The target is a DUF4258 domain-containing protein from Thiothrix.

Target sequence: MTPHQAKAILNDLASDGQRVFFTRHAEQRMVEREITRMQVLRCLQVGSFEEEPAKDARGNWAMRLRMFTAGEYIRVALAIDEDQHGNLAVIITVI

Starting antibody Fv, with heavy (H:) and light (L:) chains each numbered sequentially, and unprefixed residues belonging to the target: VH: QVQLVQSGPEVKKPGTSMKISCKASGFSFEMLAIQWVRQARGQRLEWIGWISNFKGKINYAQKFQERVTITRDMSTSTAYMELSSLRSEDTAVYYCAARILGSRSGDYWGQGTLVTVSS VL: DIQMTQSPSSLSASVGDRVTITCRASQSIRNNLNWYQQKPGRAPKLLIYAASKLRSGVPSRFSGSGSGTDFTLTISSLQPEDFATYYCQQLYDFPRTFGQGTKLEIK

The two are predicted to dock like this:
Amino acid sequence: MTPHQAKAILNDLASDGQRVFFTRHAEQRMVEREITRMQVLRCLQVGSFEEEPAKDARGNWAMRLRMFTAGEYIRVALAIDEDQHGNLAVIITVI
Amino acid sequence: QVQLVQSGPEVKKPGTSMKISCKASGFSFEMLAIQWVRQARGQRLEWIGWISNFKGKINYAQKFQERVTITRDMSTSTAYMELSSLRSEDTAVYYCAARILGSRSGDYWGQGTLVTVSS
Amino acid sequence: DIQMTQSPSSLSASVGDRVTITCRASQSIRNNLNWYQQKPGRAPKLLIYAASKLRSGVPSRFSGSGSGTDFTLTISSLQPEDFATYYCQQLYDFPRTFGQGTKLEIK
């Protein structure tokens, strides 16, 4: 998966919020750092790669994006996986 | 643009098997899912099965599960569908269709392959 | 399996007419519905994805609506080239079942 392919996938999946899932750790970090779901979705669409897509041990495509907003960077670690219905999904793992 | 080219028409006797190829080009094959659909003359489209090249997952419709085998060759960007124990009611046009994984509009169809099963 | 029921099974209409075709799912599929046009001897062509989104290159007289179980395809002003059979397909779960089709004939 190239960075260009990953951005196309993320942009499509982020526009359908039902395909973006947050781990409990990510949700806790969002509360702690006052980061909204909408900021994360925007980072998927317009963020820059801090870590480019790489296949992880589970066969998922892991990456990290960053976006400058409100005077600081937000950083979003995620994996692209295939769900039980055969559709791709984004799993937000670390914020 | 994804292009799918299927193997040519086949005439088969009952009890034999057929195998159709579907060669993909114009996009990363590992980011495609290939579904197989058939249509008998004057009948509805019938979903047979699917292979996702993301992790190699396969799903078959229950009706075909005992007779169908879907495979792929990553080195040639080609998917295959084999149907065994052919009967006359298996006479149909067989399509492969590619979906770009993560794209809801990325939908491309092969030209179709007529398989005729006659005694 | 999720059953997809189309209505009507066939339809005759004149050029310029507004045409509505419906598709009903046996359970909620959210917006995971495609509409296809198929002309005789040809592969299906995607018109509408995600229930309501028009694929690039498809004429704007085609539109889709609905969510959950009830979906419609509308042709706002029927043209001679719209003679075809129309299919819905659910993409929510496996098997990815099709409706039985709606044959549209031009008077």

Every structure here is computed, and every effect comes from comparing predicted interfaces, not from measurement.

Q: Would you expect L:L91Q to loosen this binder's predicted hold on the target?

A: No, the modelled hold tightens. This CDR-L3 position only grazes target N87, whether it carries leucine or the more polar glutamine, so the contacts do not explain the gain. The variant becomes the current lead.

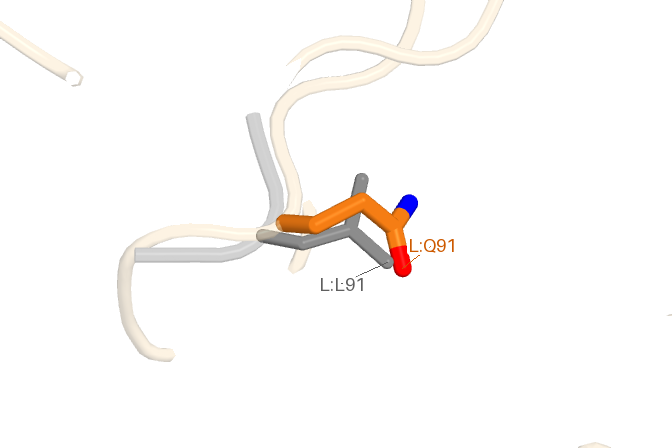
L:L91Q, with the old side chain gray and the new one orange; target residues, blue in these close-ups, are too distant to be drawn here. In every panel, a dashed line is a polar contact in that particular model; only those that persist from model to model count as bonds in the text.

Q: Would H:F54Y be likely to compromise the computed hold?

A: Unlikely; it is predicted to stay about the same. H:F54, in CDR-H2, rests against target W61, I80, D81, E82 and L88. Tyrosine keeps that packing and adds hydrogen bonds to the backbone of W61 and I80. Nearby, H:E30 gains contact with W61, while H:K55 loses it with G59. The new bonds may only repay the cost of taking polar groups out of water. The current lead keeps phenylalanine.

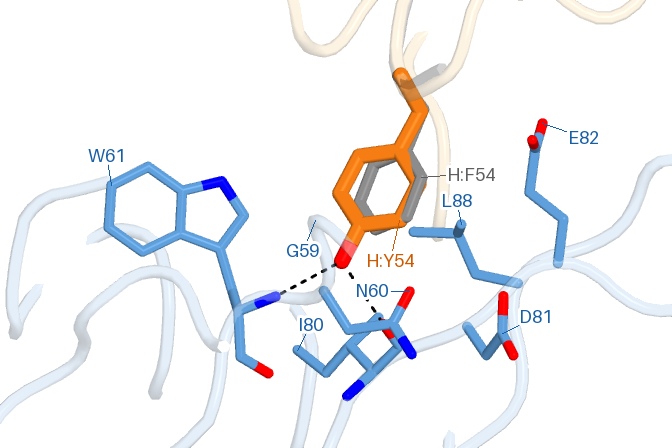
H:F54Y among target residues including W61, I80, D81, E82 and L88.

Q: Is predicted binding impaired by H:F54M?

A: No, it is roughly preserved. Methionine still packs against W61, D81 and E82, gives up I80 and L88, and makes a backbone hydrogen bond to target K55. A flexible, nonpolar side chain apparently can stand in for the ring, but it offers no advantage and is not kept.

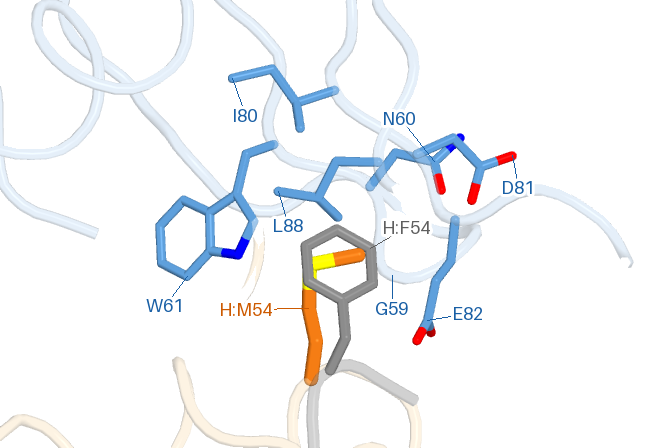
H:F54M beside target W61, I80, D81, E82 and L88.

Q: How is modelled binding affected by H:F54K?

A: Very negatively, and the complex can no longer be placed with confidence. Lysine might seem a natural partner for target D81 and E82, but phenylalanine also covers W61, I80 and L88. Since tyrosine and methionine are tolerated, the likely problem is a charge in a partly greasy site. The swap is dropped.

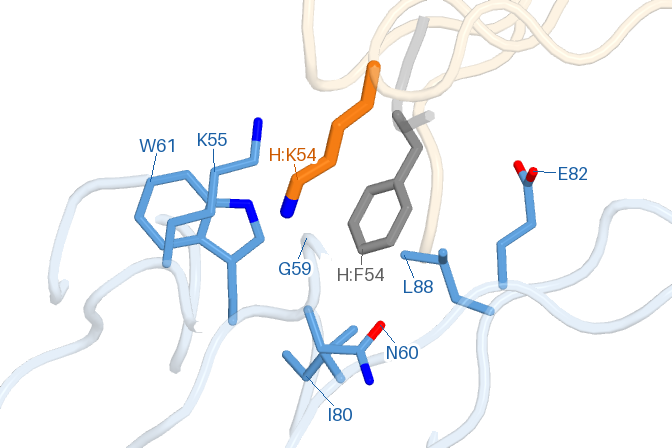
H:F54K laid onto the earlier design's pose, near target K55, W61, I80, E82 and L88.

Q: Could L:R96P cost the binder some of its predicted grip?

A: Yes, the modelled grip loosens sharply, and no reliable arrangement of the complex emerges. In the current lead, this CDR-L3 arginine hydrogen-bonds to the backbone of target H85. Proline cannot donate that bond, and its ring may also distort the binder's loop. Arginine stays.

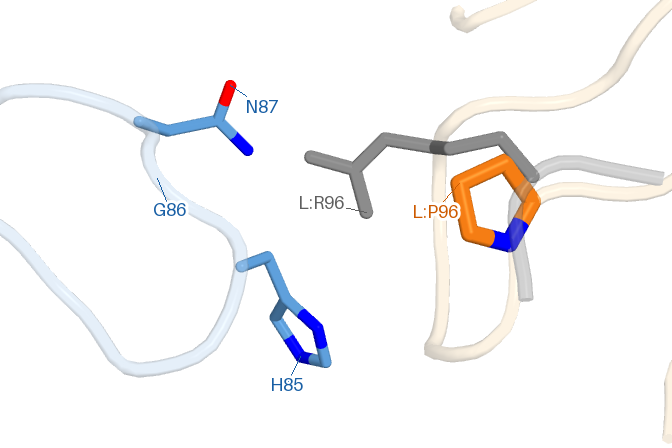
L:R96P beside target H85, G86 and N87.

Q: Would you expect L:R96Y to loosen the modelled hold?

A: Yes, it is predicted to loosen. Tyrosine hydrogen-bonds to target N87 in place of arginine's bond to the H85 backbone, and H:K57 comes to rest against E82. Having a hydrogen-bonding group seems not to be enough. With proline also losing ground, arginine's reach or positive charge probably matters here, and the current lead retains it.

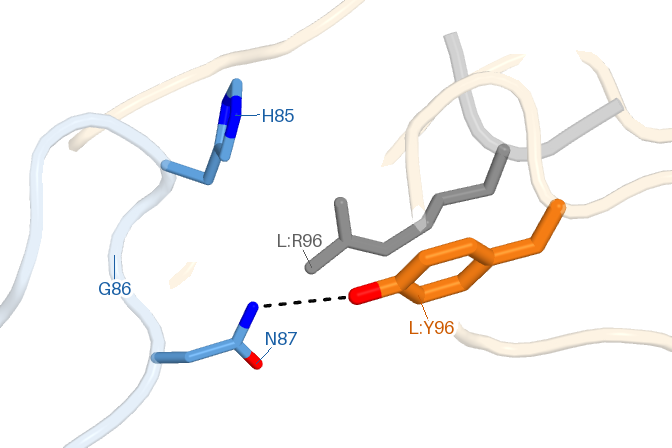
L:R96Y facing target H85, G86 and N87.

Q: Would H:S52F be likely to compromise the predicted hold?

A: Unlikely; the computed hold tightens. This CDR-H2 serine hydrogen-bonds to target E82, whereas phenylalanine packs against L88, on a target strand. The surroundings shift too: H:E30 meets W61, H:M31 meets Q5 and H:K57 meets E82. Meanwhile H:F54 leaves D81 and E82, and H:K55 loses its bond to the R58 backbone.

Covering a leucine with an aromatic ring plausibly earns more than a polar bond for which water competes, though the wider rearrangement may contribute. This variant is now the current lead.

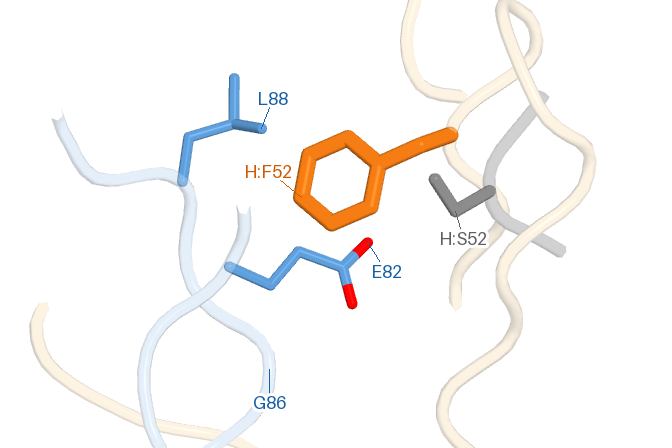
H:S52F with target E82, G86 and L88.

Q: Is computed binding impaired by H:N59T?

A: Yes, predicted binding is badly impaired, with no dependable placement of the binder. The CDR-H2 asparagine only brushes target H85 and G86, so its contacts hardly account for so large a loss. Threonine branches close to the backbone and might disturb the local shape, but that is conjecture. Asparagine is retained.

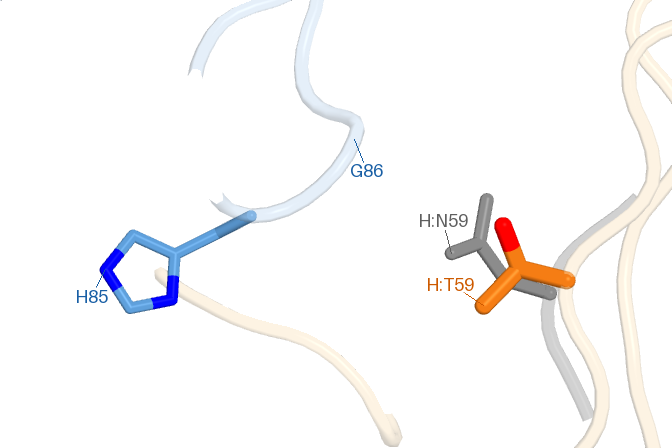
H:N59T laid onto the earlier design's pose, beside target H85 and G86.

Q: How is predicted binding affected by L:F94Y?

A: Very negatively; the model no longer settles on a trustworthy complex. L:F94, in CDR-L3, lies against target G86 and N87. Glycine has no side chain, so a flat ring can approach its backbone closely. Tyrosine adds just a hydroxyl, which may find neither room nor a partner here, although the same swap is harmless at H:F54. The current lead is unchanged.

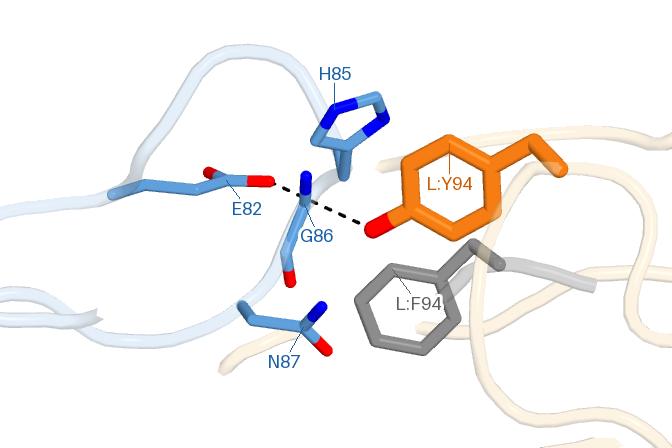
L:F94Y near target E82, H85, G86 and N87.

Q: Could L:Q91F cost the binder some of its modelled grip?

A: No, the predicted grip tightens. Glutamine at this position now lies just within reach of target R19, and phenylalanine makes equally little contact. Any benefit is probably indirect, perhaps through packing within the antibody, since the target contacts do not explain it. The variant takes over as the current lead.

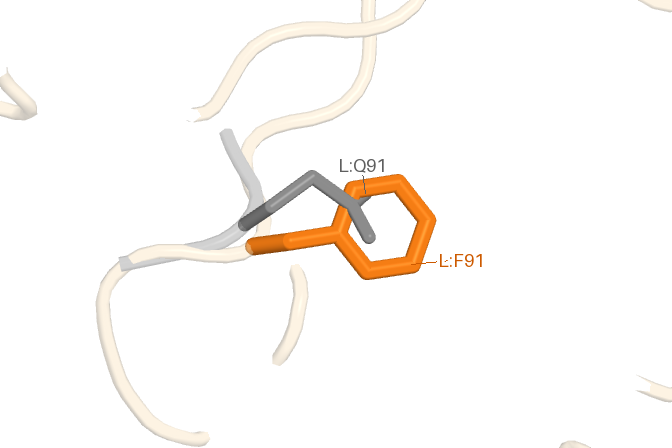
L:Q91F, with no target residue close enough to be drawn.

Q: Would you expect L:F91L to loosen the computed hold?

A: No, the predicted hold is essentially unchanged. Leucine, like phenylalanine, only skims target R19. Yet leucine is the starting residue, which glutamine outperformed before H:S52F arrived. The preference here may depend on the rest of the interface, or may reflect variability in the predictions, so it supports no simple rule about polarity. Phenylalanine stays.

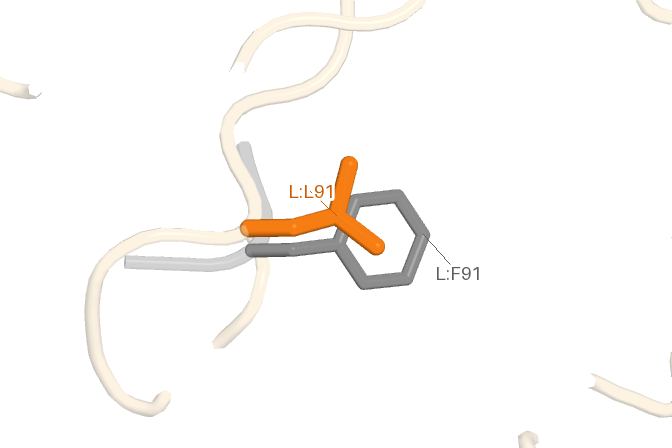
L:F91L, with the target too far away to be drawn.

Q: Would H:M31D be likely to compromise the modelled hold?

A: Yes, it is predicted to compromise it severely, leaving the binder's position uncertain. This CDR-H1 methionine packs against target M1 and against Q5, on a helix. Aspartate is shorter and charged, so it probably cannot supply that nonpolar contact and would be costly to shield from water. The swap is discarded.

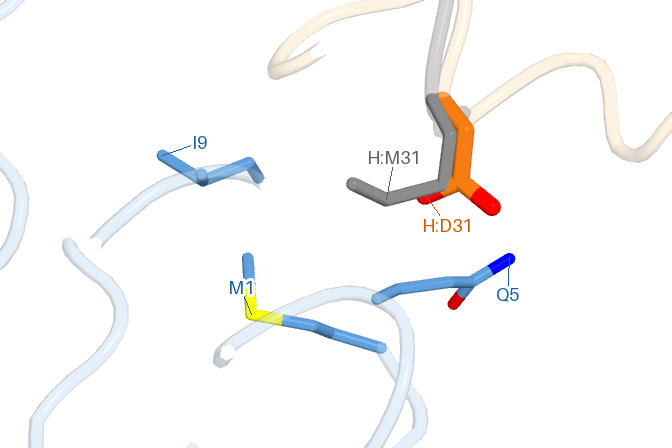
H:M31D laid onto the earlier design's pose, near target M1, Q5 and I9.

Q: Is predicted binding impaired by L:R30K?

A: No, it is about the same. The CDR-L1 arginine both packs against and hydrogen-bonds to Q18, in a target loop. Lysine keeps the packing without the bond, which suggests that the bond adds little when a long, positive side chain remains. With nothing gained, the current lead keeps arginine.

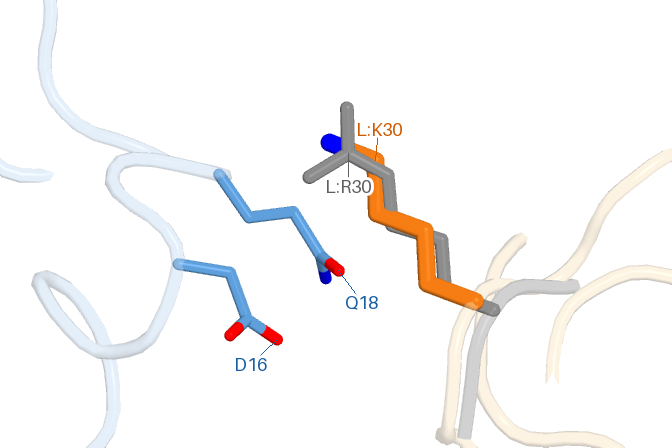
L:R30K beside target D16 and Q18.

Q: How is computed binding affected by H:G102N?

A: Very negatively, in the prediction. This CDR-H3 glycine lightly touches A8, I9 and D12 on the target helix, and asparagine still grazes I9 and D12. The larger changes are elsewhere: H:L101 loses its packing on I9, H:R104 its salt bridge with D12, and L:Y92 its backbone bond to R19.

H:F52 gains packing against E82 and G86, and H:K57 gains a salt bridge with E82, but these do not compensate. Glycine's small size or backbone freedom probably lets the loop sit close to the helix, and it is kept.

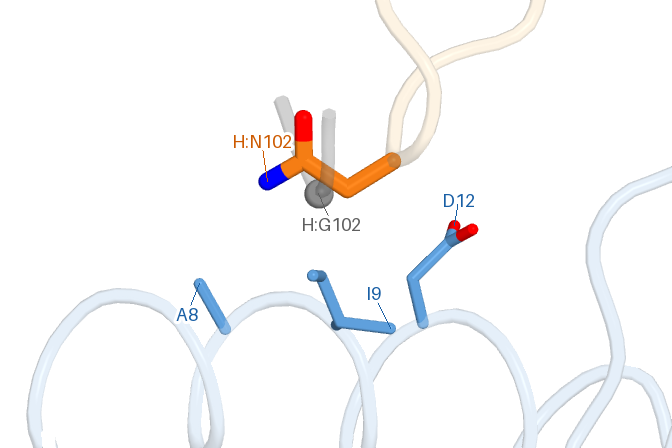
H:G102N against target A8, I9 and D12.

Q: Could L:Y92G cost the binder some of its predicted grip?

A: Yes, the modelled grip loosens greatly, and no convincing complex is found. L:Y92, in CDR-L3, packs against target Q18 and hydrogen-bonds through its backbone to R19. Glycine could in principle make that bond, but it removes the side chain and may leave the loop too mobile to present its backbone well. Tyrosine remains.

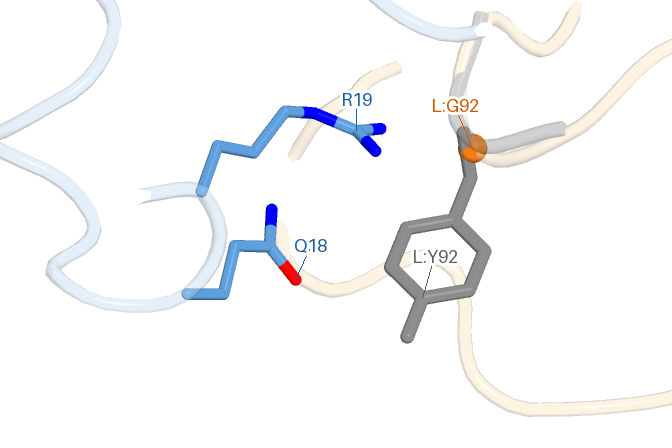
L:Y92G laid onto the earlier design's pose, beside target Q18 and R19.

Q: Would you expect L:Y92L to loosen the modelled hold?

A: No, the predicted hold barely moves. Leucine gives up the packing on target Q18 but preserves the backbone bond to R19, and L:F91 adds a backbone bond to R19 as well. Set beside the glycine result, this suggests that a well-positioned backbone matters more than the aromatic ring. The current lead stays as it is.

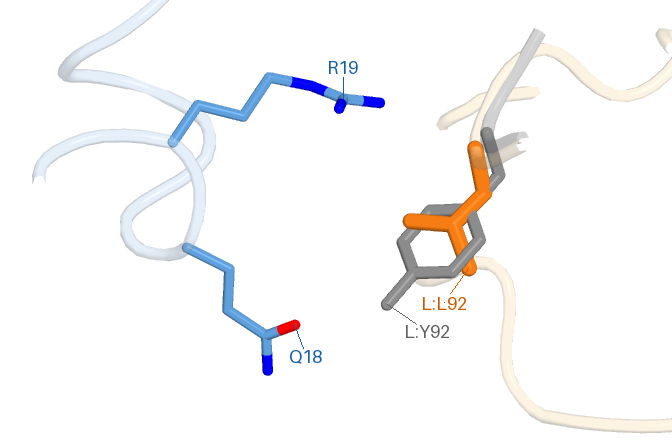
L:Y92L with target Q18 and R19.

Q: Would L:F94V be likely to compromise the computed hold?

A: Yes, the hold is predicted to weaken. Where phenylalanine lies against target G86 and N87, the smaller valine scarcely reaches H85 and G86. L:Y92 loses its backbone bond to R19, and L:D93 its bond to N87. H:F52 picks up E82 and G86, and H:K57 forms a salt bridge with E82, without making up the loss. Valine seems to underfill a site that also rejects tyrosine's hydroxyl, so phenylalanine stays.

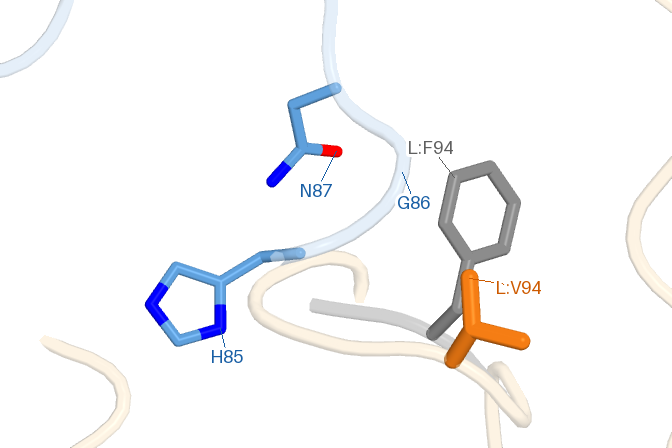
L:F94V near target H85, G86 and N87.

The best design overall is the lead established by L:Q91F, which differs from the start by H:S52F and L:L91F. Its interface is modelled with confidence, and it is predicted to bind far better than the starting antibody.

Final sequence: VH: QVQLVQSGPEVKKPGTSMKISCKASGFSFEMLAIQWVRQARGQRLEWIGWIFNFKGKINYAQKFQERVTITRDMSTSTAYMELSSLRSEDTAVYYCAARILGSRSGDYWGQGTLVTVSS VL: DIQMTQSPSSLSASVGDRVTITCRASQSIRNNLNWYQQKPGRAPKLLIYAASKLRSGVPSRFSGSGSGTDFTLTISSLQPEDFATYYCQQFYDFPRTFGQGTKLEIK

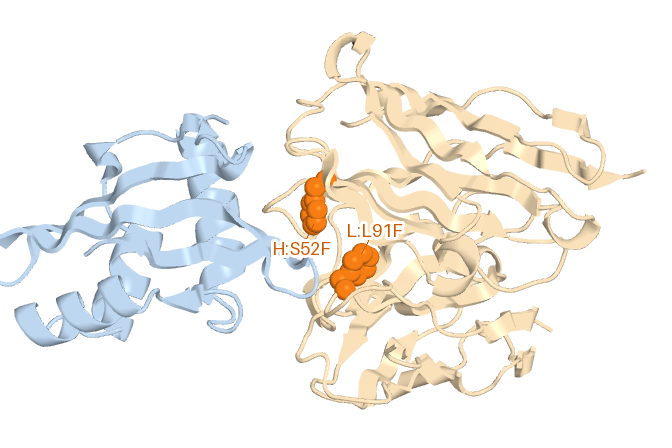
The final complex, with the target pale blue, the binder pale orange and the side chains that differ from the start as orange spheres.

So what does this target want from a binder? The predictions favor nonpolar cover over W61 and L88, supplied by H:F52, H:F54 and H:L101. Tyrosine or methionine can replace H:F54. They also favor phenylalanine at L:94 against G86 and N87, and methionine at H:31 against M1 and Q5. Along the target helix, glycine at H:102 appears to let H:L101 reach I9 and H:R104 pair with D12.

Polar contacts surround this packing. Arginine is preferred at L:96, by H85 and N87. L:92 seems to need a side chain, tyrosine or leucine, that steadies its backbone against R19, while L:30 accepts arginine or lysine at Q18. The final model also pairs H:E30 with target K55, H:K55 with D81, and L:D93 with H85 and N87, though no variant tests those positions. Phenylalanine and leucine do about equally well at L:91 in the final setting.

The predictions warn against lysine at H:54 and aspartate at H:31, where charge replaces nonpolar packing, and against tyrosine or valine at L:94 and proline or tyrosine at L:96. They also disfavor glycine at L:92 and swapping out H:N59 or H:G102, where light contact with the target does not make a residue safe to change.